# Side-chain swaps in a minibinder against UPF0102 protein J6V19_01925

The target is UPF0102 protein J6V19_01925 from Rikenellaceae.

Target sequence: MFDVTSIDVGSRGEDIAMEWLREQGYYIVERNWRIGHYEIDIIAQHFDTLHFVEVKTRKLGGWQSPYDSIDSRKIAALRRGALAYRNIHHTPFEIQFDLIAIVIDDHGNYTLEYTERII

Starting binder: MTEQERLEAVVREGPELTRELIAALRERFGADEPRPPYTTLVNSSAGSPEPLATERLEDGESYDDFRERFLAKFRASQ

The predicted pose of the binder on its target:
């Protein structure tokens, strides 16, 4: 079914992350939620907590500095996005910021690591 | 590379990405130590959606020790 040569690695990583979260019992509230210049990859609910999940996907053997991918502007954007979401939806839930990191090869093999409370 | 070698390569590199990202966050923001990650290895070739192995970092376990424990468990499940 998959044509790995035509699929964007980042988009595939977000699909993988969403499915994994569902399998763990999370309810996916939003994907690629945007307000202004801010984007939240996944907003998921588990019990009384909203998880604002950043998804990072890298091809096996790729070289990319994590400092280019996570910096103070990105963290500020996550925080502002979460506050905006709360204000718009008046949610009573606790807020938590998580990371899903995925390394994937050209054959559909991957690792997925989920780290809670990264900030 | 054999399929086994490809699977082991992703298992070796996955934790490196996580550690790099977490280290960057802690360095720049002084963040508290996050909860231990869940690590899942999946071969997503057709007909096998089940994870091949899933483990969690144990209290006090270094990431290097976790990686070797995870690989050893994966190899034993072959």
């Amino acid at each position: 079914m998959f044509d790995v040569t035509s699929i964007d690695v980042g988009s595939r990583g977000e699909d993988i992350a969403m499915e994994w979260l569902r399998e763990q019992g999370y309810y996916i509230v939003e994907r690629n939620w945007r307000i202004g210049h801010y984007e939240i990859d996944i907003i998921a609910q588990h019990f009384d907590t909203l998880h604002f999940v950043e998804v990072k996907t890298r091809k096996l053997g790729g070289w990319q500095s994590p400092y280019d991918s996570i910096d103070s502007r990105k963290i500020a954007a996550l925080r502002r996005g979460a506050l905006a979401y709360r204000n718009i939806h008046h949610t009573p839930f606790e807020i938590q910021f998580d990371l899903i990191a995925i390394v994937i090869d050209d054959h559909g093999n991957y690792t997925l690591e989920y780290t809670e409370r990264i900030i | 590379m054999t399929e086994q070698e490809r699977l082991e390569a992703v298992v070796r590199e996955g934790p490196e990405l996580t550690r790099e990202l977490i280290a960057a966050l802690r360095e720049r923001f002084g963040a508290d130590e996050p909860r231990p990650p869940y690590t899942t290895l999946v071969n997503s070739s057709a007909g096998s959606p089940e994870p091949l192995a899933t483990e969690r970092l144990e209290d006090g376990e270094s990431y290097d020790d976790f990686r070797e424990r995870f690989l050893a468990k994966f190899r034993a499940s072959q």

All structures and binding effects here are predictions from computer-generated interfaces, not measurements.

## Step 1: R28I

Q: Does R28I leave predicted binding unchanged?

A: Yes, essentially. The binder's R28 rests against target Y67 and hydrogen-bonds to the backbone of I70. Isoleucine cannot make that side-chain bond and lies against target D71 and S72 instead, apparently an even trade. The starting binder is kept.

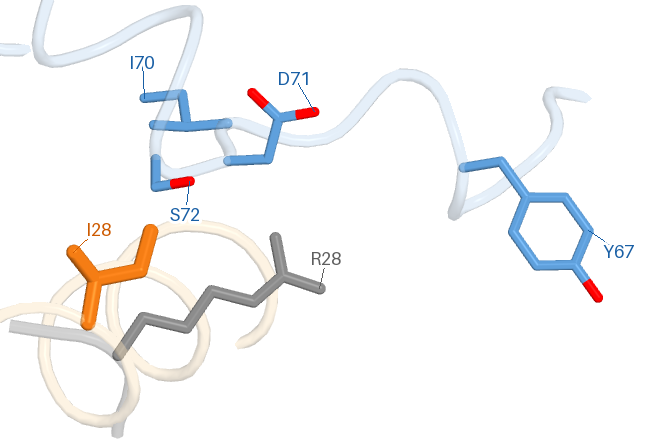
R28I near target Y67, I70, D71 and S72, with the old side chain gray, the new one orange and target residues blue. The close-ups each come from a single predicted structure, whose polar contacts are dashed; the text counts only contacts that most of the models share.

## Step 2: R6I/T40P/V42A

Q: How does R6I/T40P/V42A alter the modelled interaction?

A: It is greatly diminished, and no reliable pose emerges. Originally, binder R6 touches target H107, while T40 and V42 pair backbone to backbone with target L112 and Y110. Proline lacks a backbone NH and may disrupt that pairing, though the other swaps could contribute.

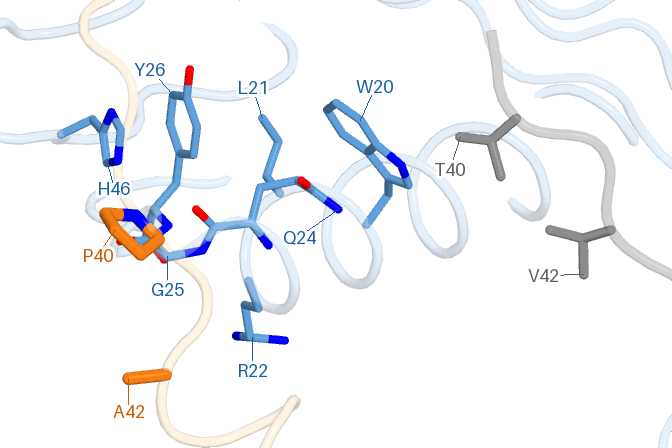
T40P/V42A laid onto the earlier pose, with target W20, L21 and Y26.

## Step 3: I22M/E27K/R35Y

Q: Would the I22M/E27K/R35Y variant be expected to lose grip?

A: No, its predicted grip stays about the same. Binder M22 keeps target I118 but leaves T115, K27 loses the hydrogen bond to target Y67, and Y35 gives up backbone pairing with target E116. New contacts, such as binder F29 against target I119, may compensate. None of the swaps is kept.

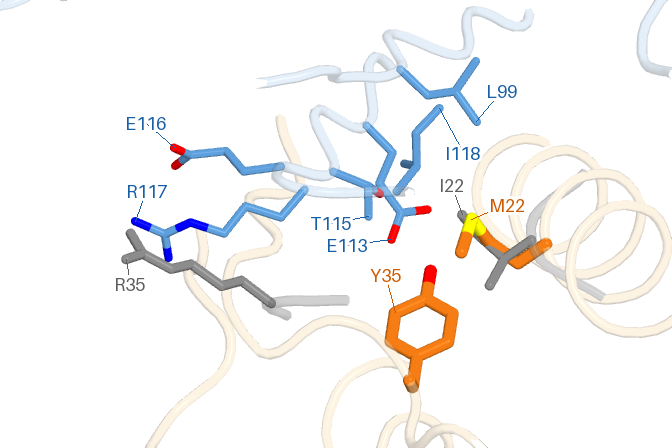
I22M/R35Y with target T115, E116, R117 and I118.

## Step 4: I22A/P37F/V42Q

Q: If I introduce I22A/P37F/V42Q, does predicted binding go down?

A: No, it holds roughly steady. The binder's small A22 no longer reaches target T115 or I118, while F37 settles against target Y114 and E116. Q42 preserves valine's backbone bond and packing with target Y110. Gains and losses may cancel, and the starting binder stays.

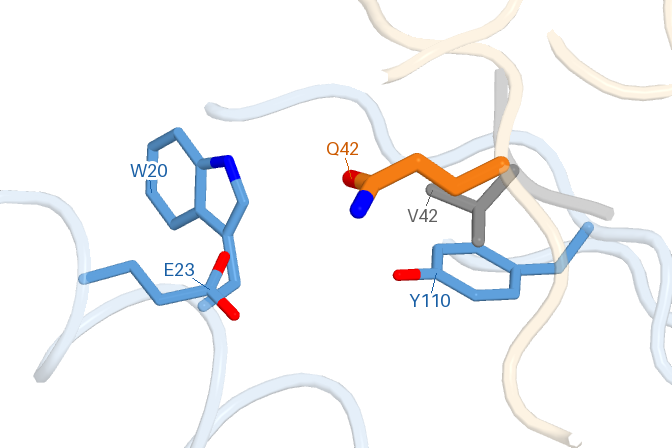
V42Q with target W20, E23 and Y110.

## Step 5: R35E

Q: Suppose R35E were present. Would the predicted binder be poorer?

A: No, better. Both side chains on this binder loop rest against target E116, and the backbone bond to it survives. Arginine, however, puts a positive charge near target R117, and removing that repulsion probably helps. Tyrosine also removed it in step 3, but lost the backbone bond and came with other swaps. The R35E variant becomes the best design so far.

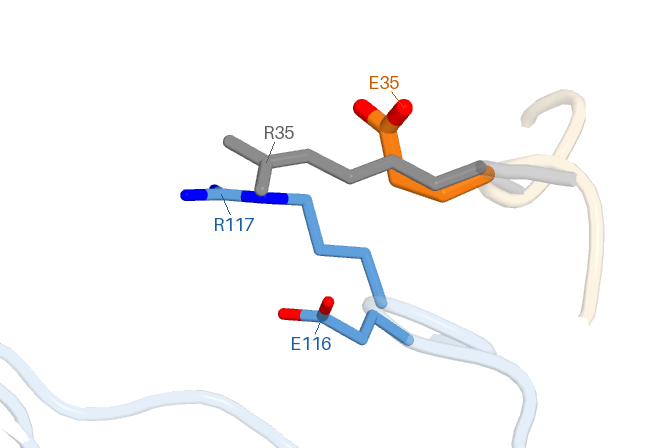
R35E beside target E116 and R117.

## Step 6: L21M

Q: Does L21M leave predicted binding unchanged?

A: No, it goes down. From the binder's first helix, L21 contacts target K56, I70 and L99. The longer, more flexible methionine trades I70 for A101, and binder E13 loses its hydrogen bond to the backbone of target G61. The exchange seems unfavorable in this setting, and leucine stays.

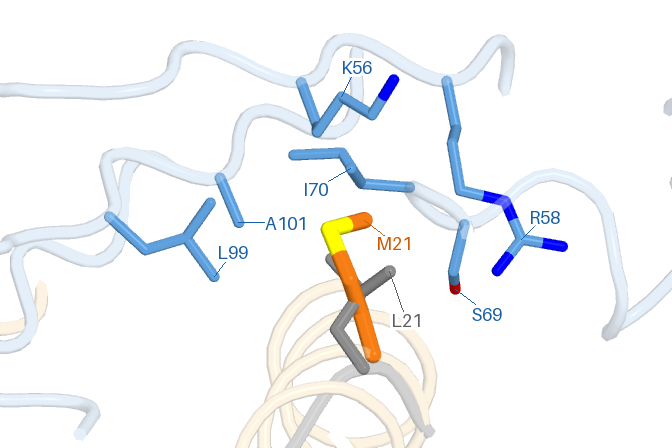
L21M among target K56, I70, L99 and A101.

## Step 7: E20R/V42T/S44V

Q: How does E20R/V42T/S44V alter the modelled interaction?

A: It is sharply diminished. Reversing the charge at binder position 20 breaks a salt bridge with target R58, leaving the arginine against W63. The binder strand also slips: T42 pairs with target L112 instead of Y110, and V44 with Y110 instead of G108. The lost bridge is a plausible cause, but no swap is isolated.

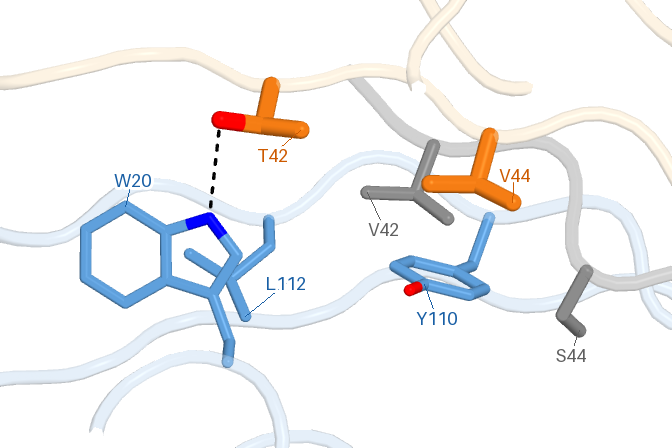
V42T/S44V with target W20, Y110 and L112, the old binder laid onto the new pose.

## Step 8: T39V

Q: Would the T39V variant be expected to lose grip?

A: Yes, its predicted grip loosens greatly. On the binder strand, T39 both touches and hydrogen-bonds to target E113. Valine has nearly the same shape and keeps the touch, but replaces the hydroxyl with a methyl. This suggests that the target's carboxylate needs a polar partner.

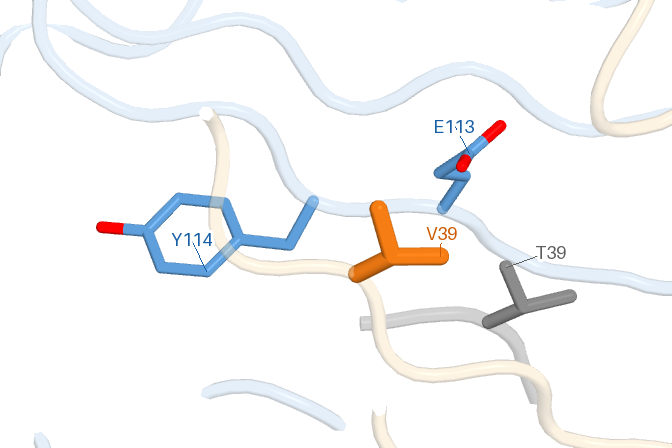
T39V with target E113 and Y114, the old binder laid onto the new pose.

## Step 9: R6F/E20D/L25M

Q: If I introduce R6F/E20D/L25M, does predicted binding go down?

A: Yes, it drops steeply, with no dependable pose. Beforehand, binder R6 touches target H107, E20 bridges to target R58, and L25 nestles among target I70, I75 and I118. Aspartate might be too short for the bridge, or methionine might fit that greasy patch poorly, but the cause remains unresolved.

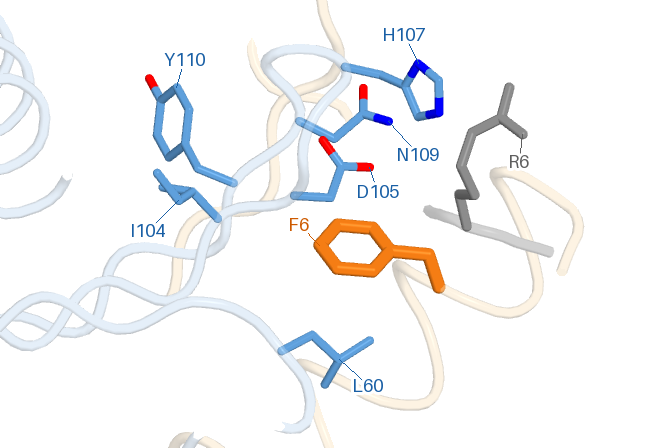
R6F near target D105, H107 and N109.

## Step 10: L7Q/V11L/L41Y

Q: Suppose L7Q/V11L/L41Y were present. Would the predicted binder be poorer?

A: Yes, poorer. Binder Q7 still meets target N109, L11 still only grazes target T111, and Y41 loses leucine's faint contact with target Y110 and T111. Farther away, binder L25 leaves target I75. These modest changes do not clearly explain the decline.

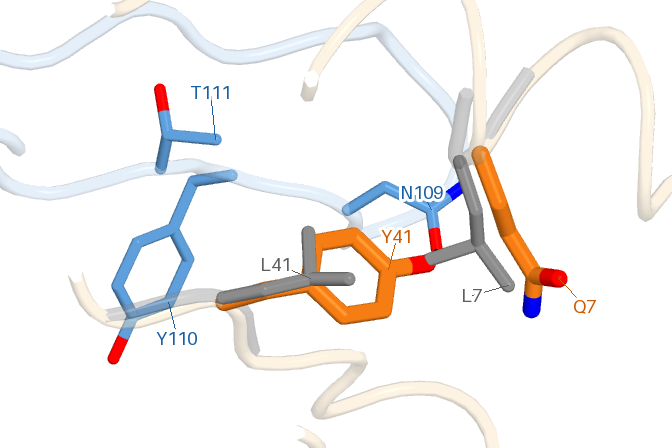
L41Y/L7Q with target N109, Y110 and T111.

## Step 11: G14A

Q: Does G14A leave predicted binding unchanged?

A: No, it falls. G14, in the binder's first helix, only brushes target V103, T111 and E113, whereas alanine presses against them. Added contact need not help: the methyl may crowd a spot where the helix lies close to the target's sheet.

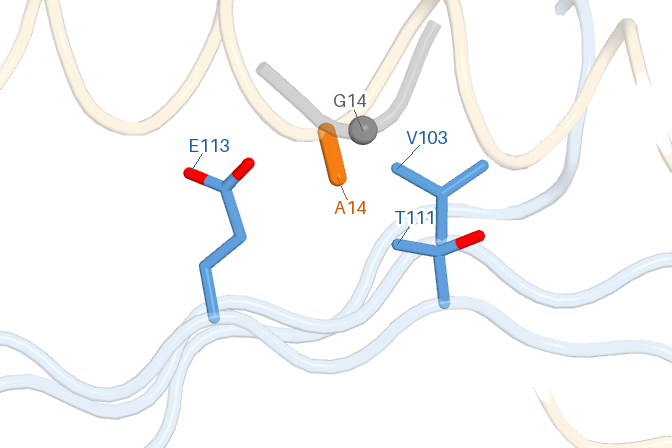
G14A facing target V103, T111 and E113.

## Step 12: A24F/R28F/V42Y

Q: How does A24F/R28F/V42Y alter the modelled interaction?

A: It is severely diminished, and the binder finds no convincing placement. In the best design so far, binder A24 and R28 merely skim target I70 and S72, while V42 pairs with target Y110. The aromatic rings may be too bulky together, though none can be singled out.

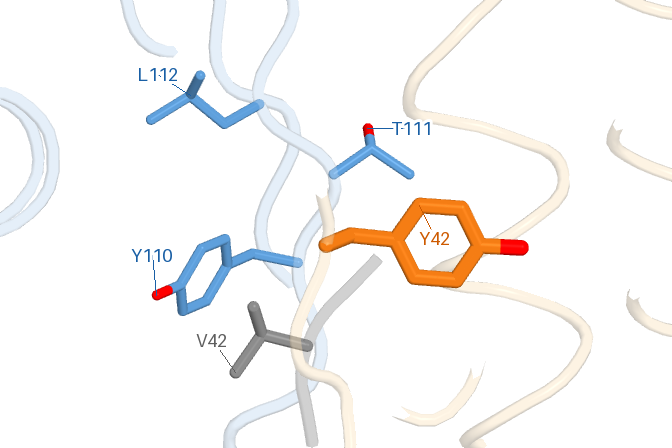
V42Y laid onto the earlier pose, with target Y110, T111 and L112.

## Step 13: V11Y

Q: Would the V11Y variant be expected to lose grip?

A: Yes, its predicted grip is much looser. Binder V11 has only a glancing contact with target T111, and tyrosine does little more, brushing Y110 too. Neighboring binder V10 loses target N109, but that also happens in neutral steps. The contacts do not account for so large a fall.

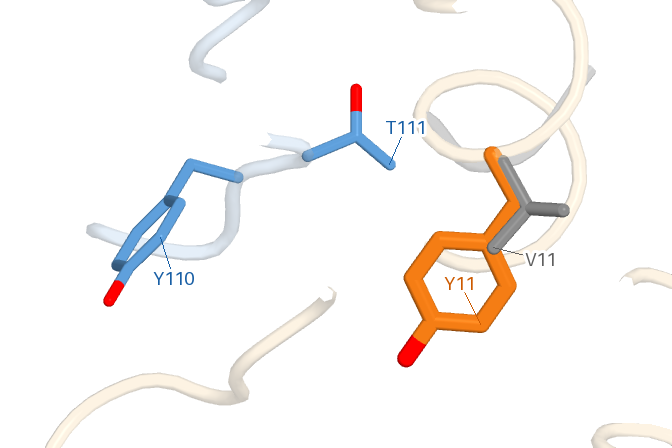
V11Y near target Y110 and T111.

## Step 14: E13M/L21S/T40L

Q: If I introduce E13M/L21S/T40L, does predicted binding go down?

A: Yes, it drops. Binder M13 gains contact with target R58 but loses the hydrogen bond to the G61 backbone. S21 exchanges leucine's packing against target K56, I70 and L99 for a backbone bond to I70. L40 touches target E113, giving up threonine's bonds to W20 and L112. Any of these losses could contribute.

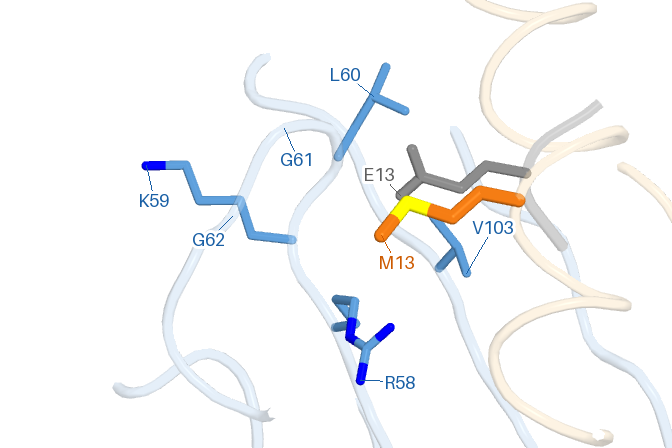
E13M with target R58, L60, G61 and V103.

## Step 15: L21M/Y38S/N43V

Q: Suppose L21M/Y38S/N43V were present. Would the predicted binder be poorer?

A: No, better. Binder M21 leaves target I70 and L99 to lie against K56, T57, R58 and A101. Where binder Y38 paired with target Y114, S38 pairs with E116 and adds a side-chain hydrogen bond. V43 lightly meets target Y110 and T111, where asparagine skimmed H107 to N109.

The binder strand has slid by two residues, and its T39 now hydrogen-bonds to target E113, T115 and the Y114 backbone. Because L21M alone hurt, and a similar slide accompanied the decline in step 7, the gain seems to depend on context. All three swaps join R35E in the best design so far.

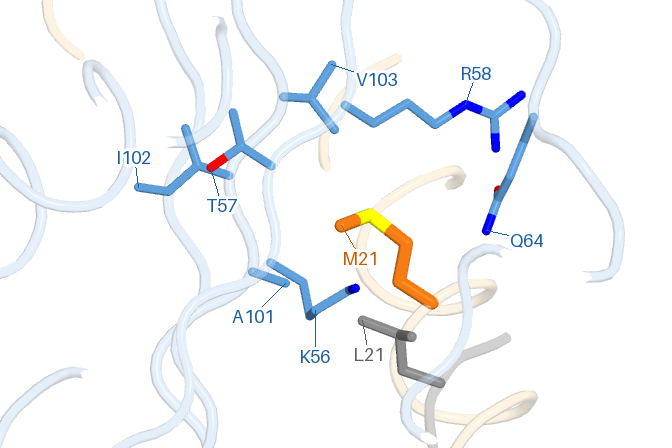
L21M among target K56, T57, R58 and A101.

## Step 16: T39L/V43I/A46Y

Q: Does T39L/V43I/A46Y leave predicted binding unchanged?

A: No, it goes far down. Binder I43 sits more firmly on target T111, and Y46 extends from target G108 to R12 and I16. However, L39 cannot make threonine's hydrogen bonds to target E113, Y114 and T115. Step 8 makes the missing hydroxyl the leading suspect, though it is not isolated here. These swaps are dropped.

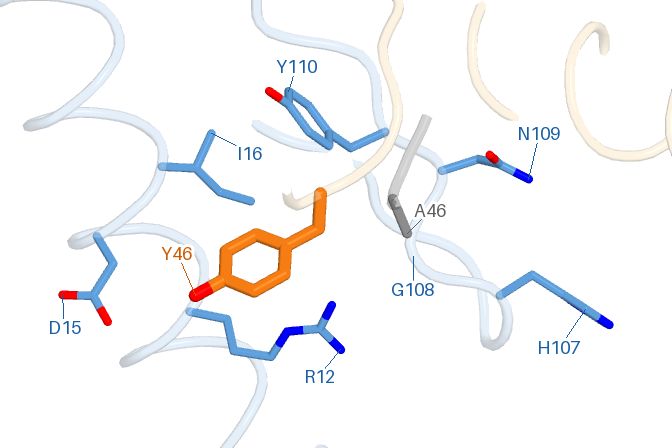
A46Y with target R12, I16, G108 and N109.

## The resulting design

The best design overall comes from step 15 and carries L21M/R35E/Y38S/N43V. Its predicted binding is far better than the starting binder's, and its interface is modelled with confidence.

Final binder: MTEQERLEAVVREGPELTREMIAALRERFGADEPEPPSTTLVVSSAGSPEPLATERLEDGESYDDFRERFLAKFRASQ

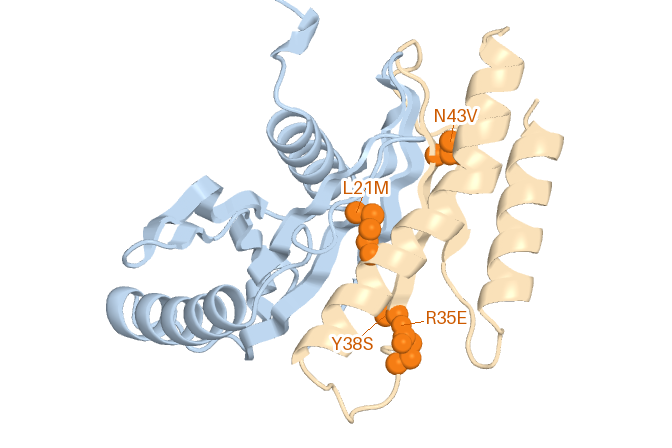
The final complex, with the target pale blue, the binder pale orange and side chains that differ from the start as orange spheres.

## What this target wants

The predictions favor a binder strand that pairs with target Y110, L112, Y114 and E116 through positions 44, 42, 40 and 38. The clearest side-chain preference is for a hydroxyl at binder position 39, facing target E113, which binder T18, R19 and Y63 also engage with polar groups. Glutamate is favored over arginine at binder position 35, and a small, polar serine at 38 suits target E116 in the final combination.

Along the helix, the favored design sets nonpolar M21, I22, L25 and F29 against a surface that includes target A101, L99, I70, I75 and I118. Methionine at 21 is supported only alongside Y38S/N43V.

The predictions argue against a nonpolar residue at binder position 39, even alanine's extra bulk at 14, and tyrosine at 11. Less certainly, since these came with other swaps, they discourage proline in the pairing strand, replacing binder E20, and adding several aromatic rings at once.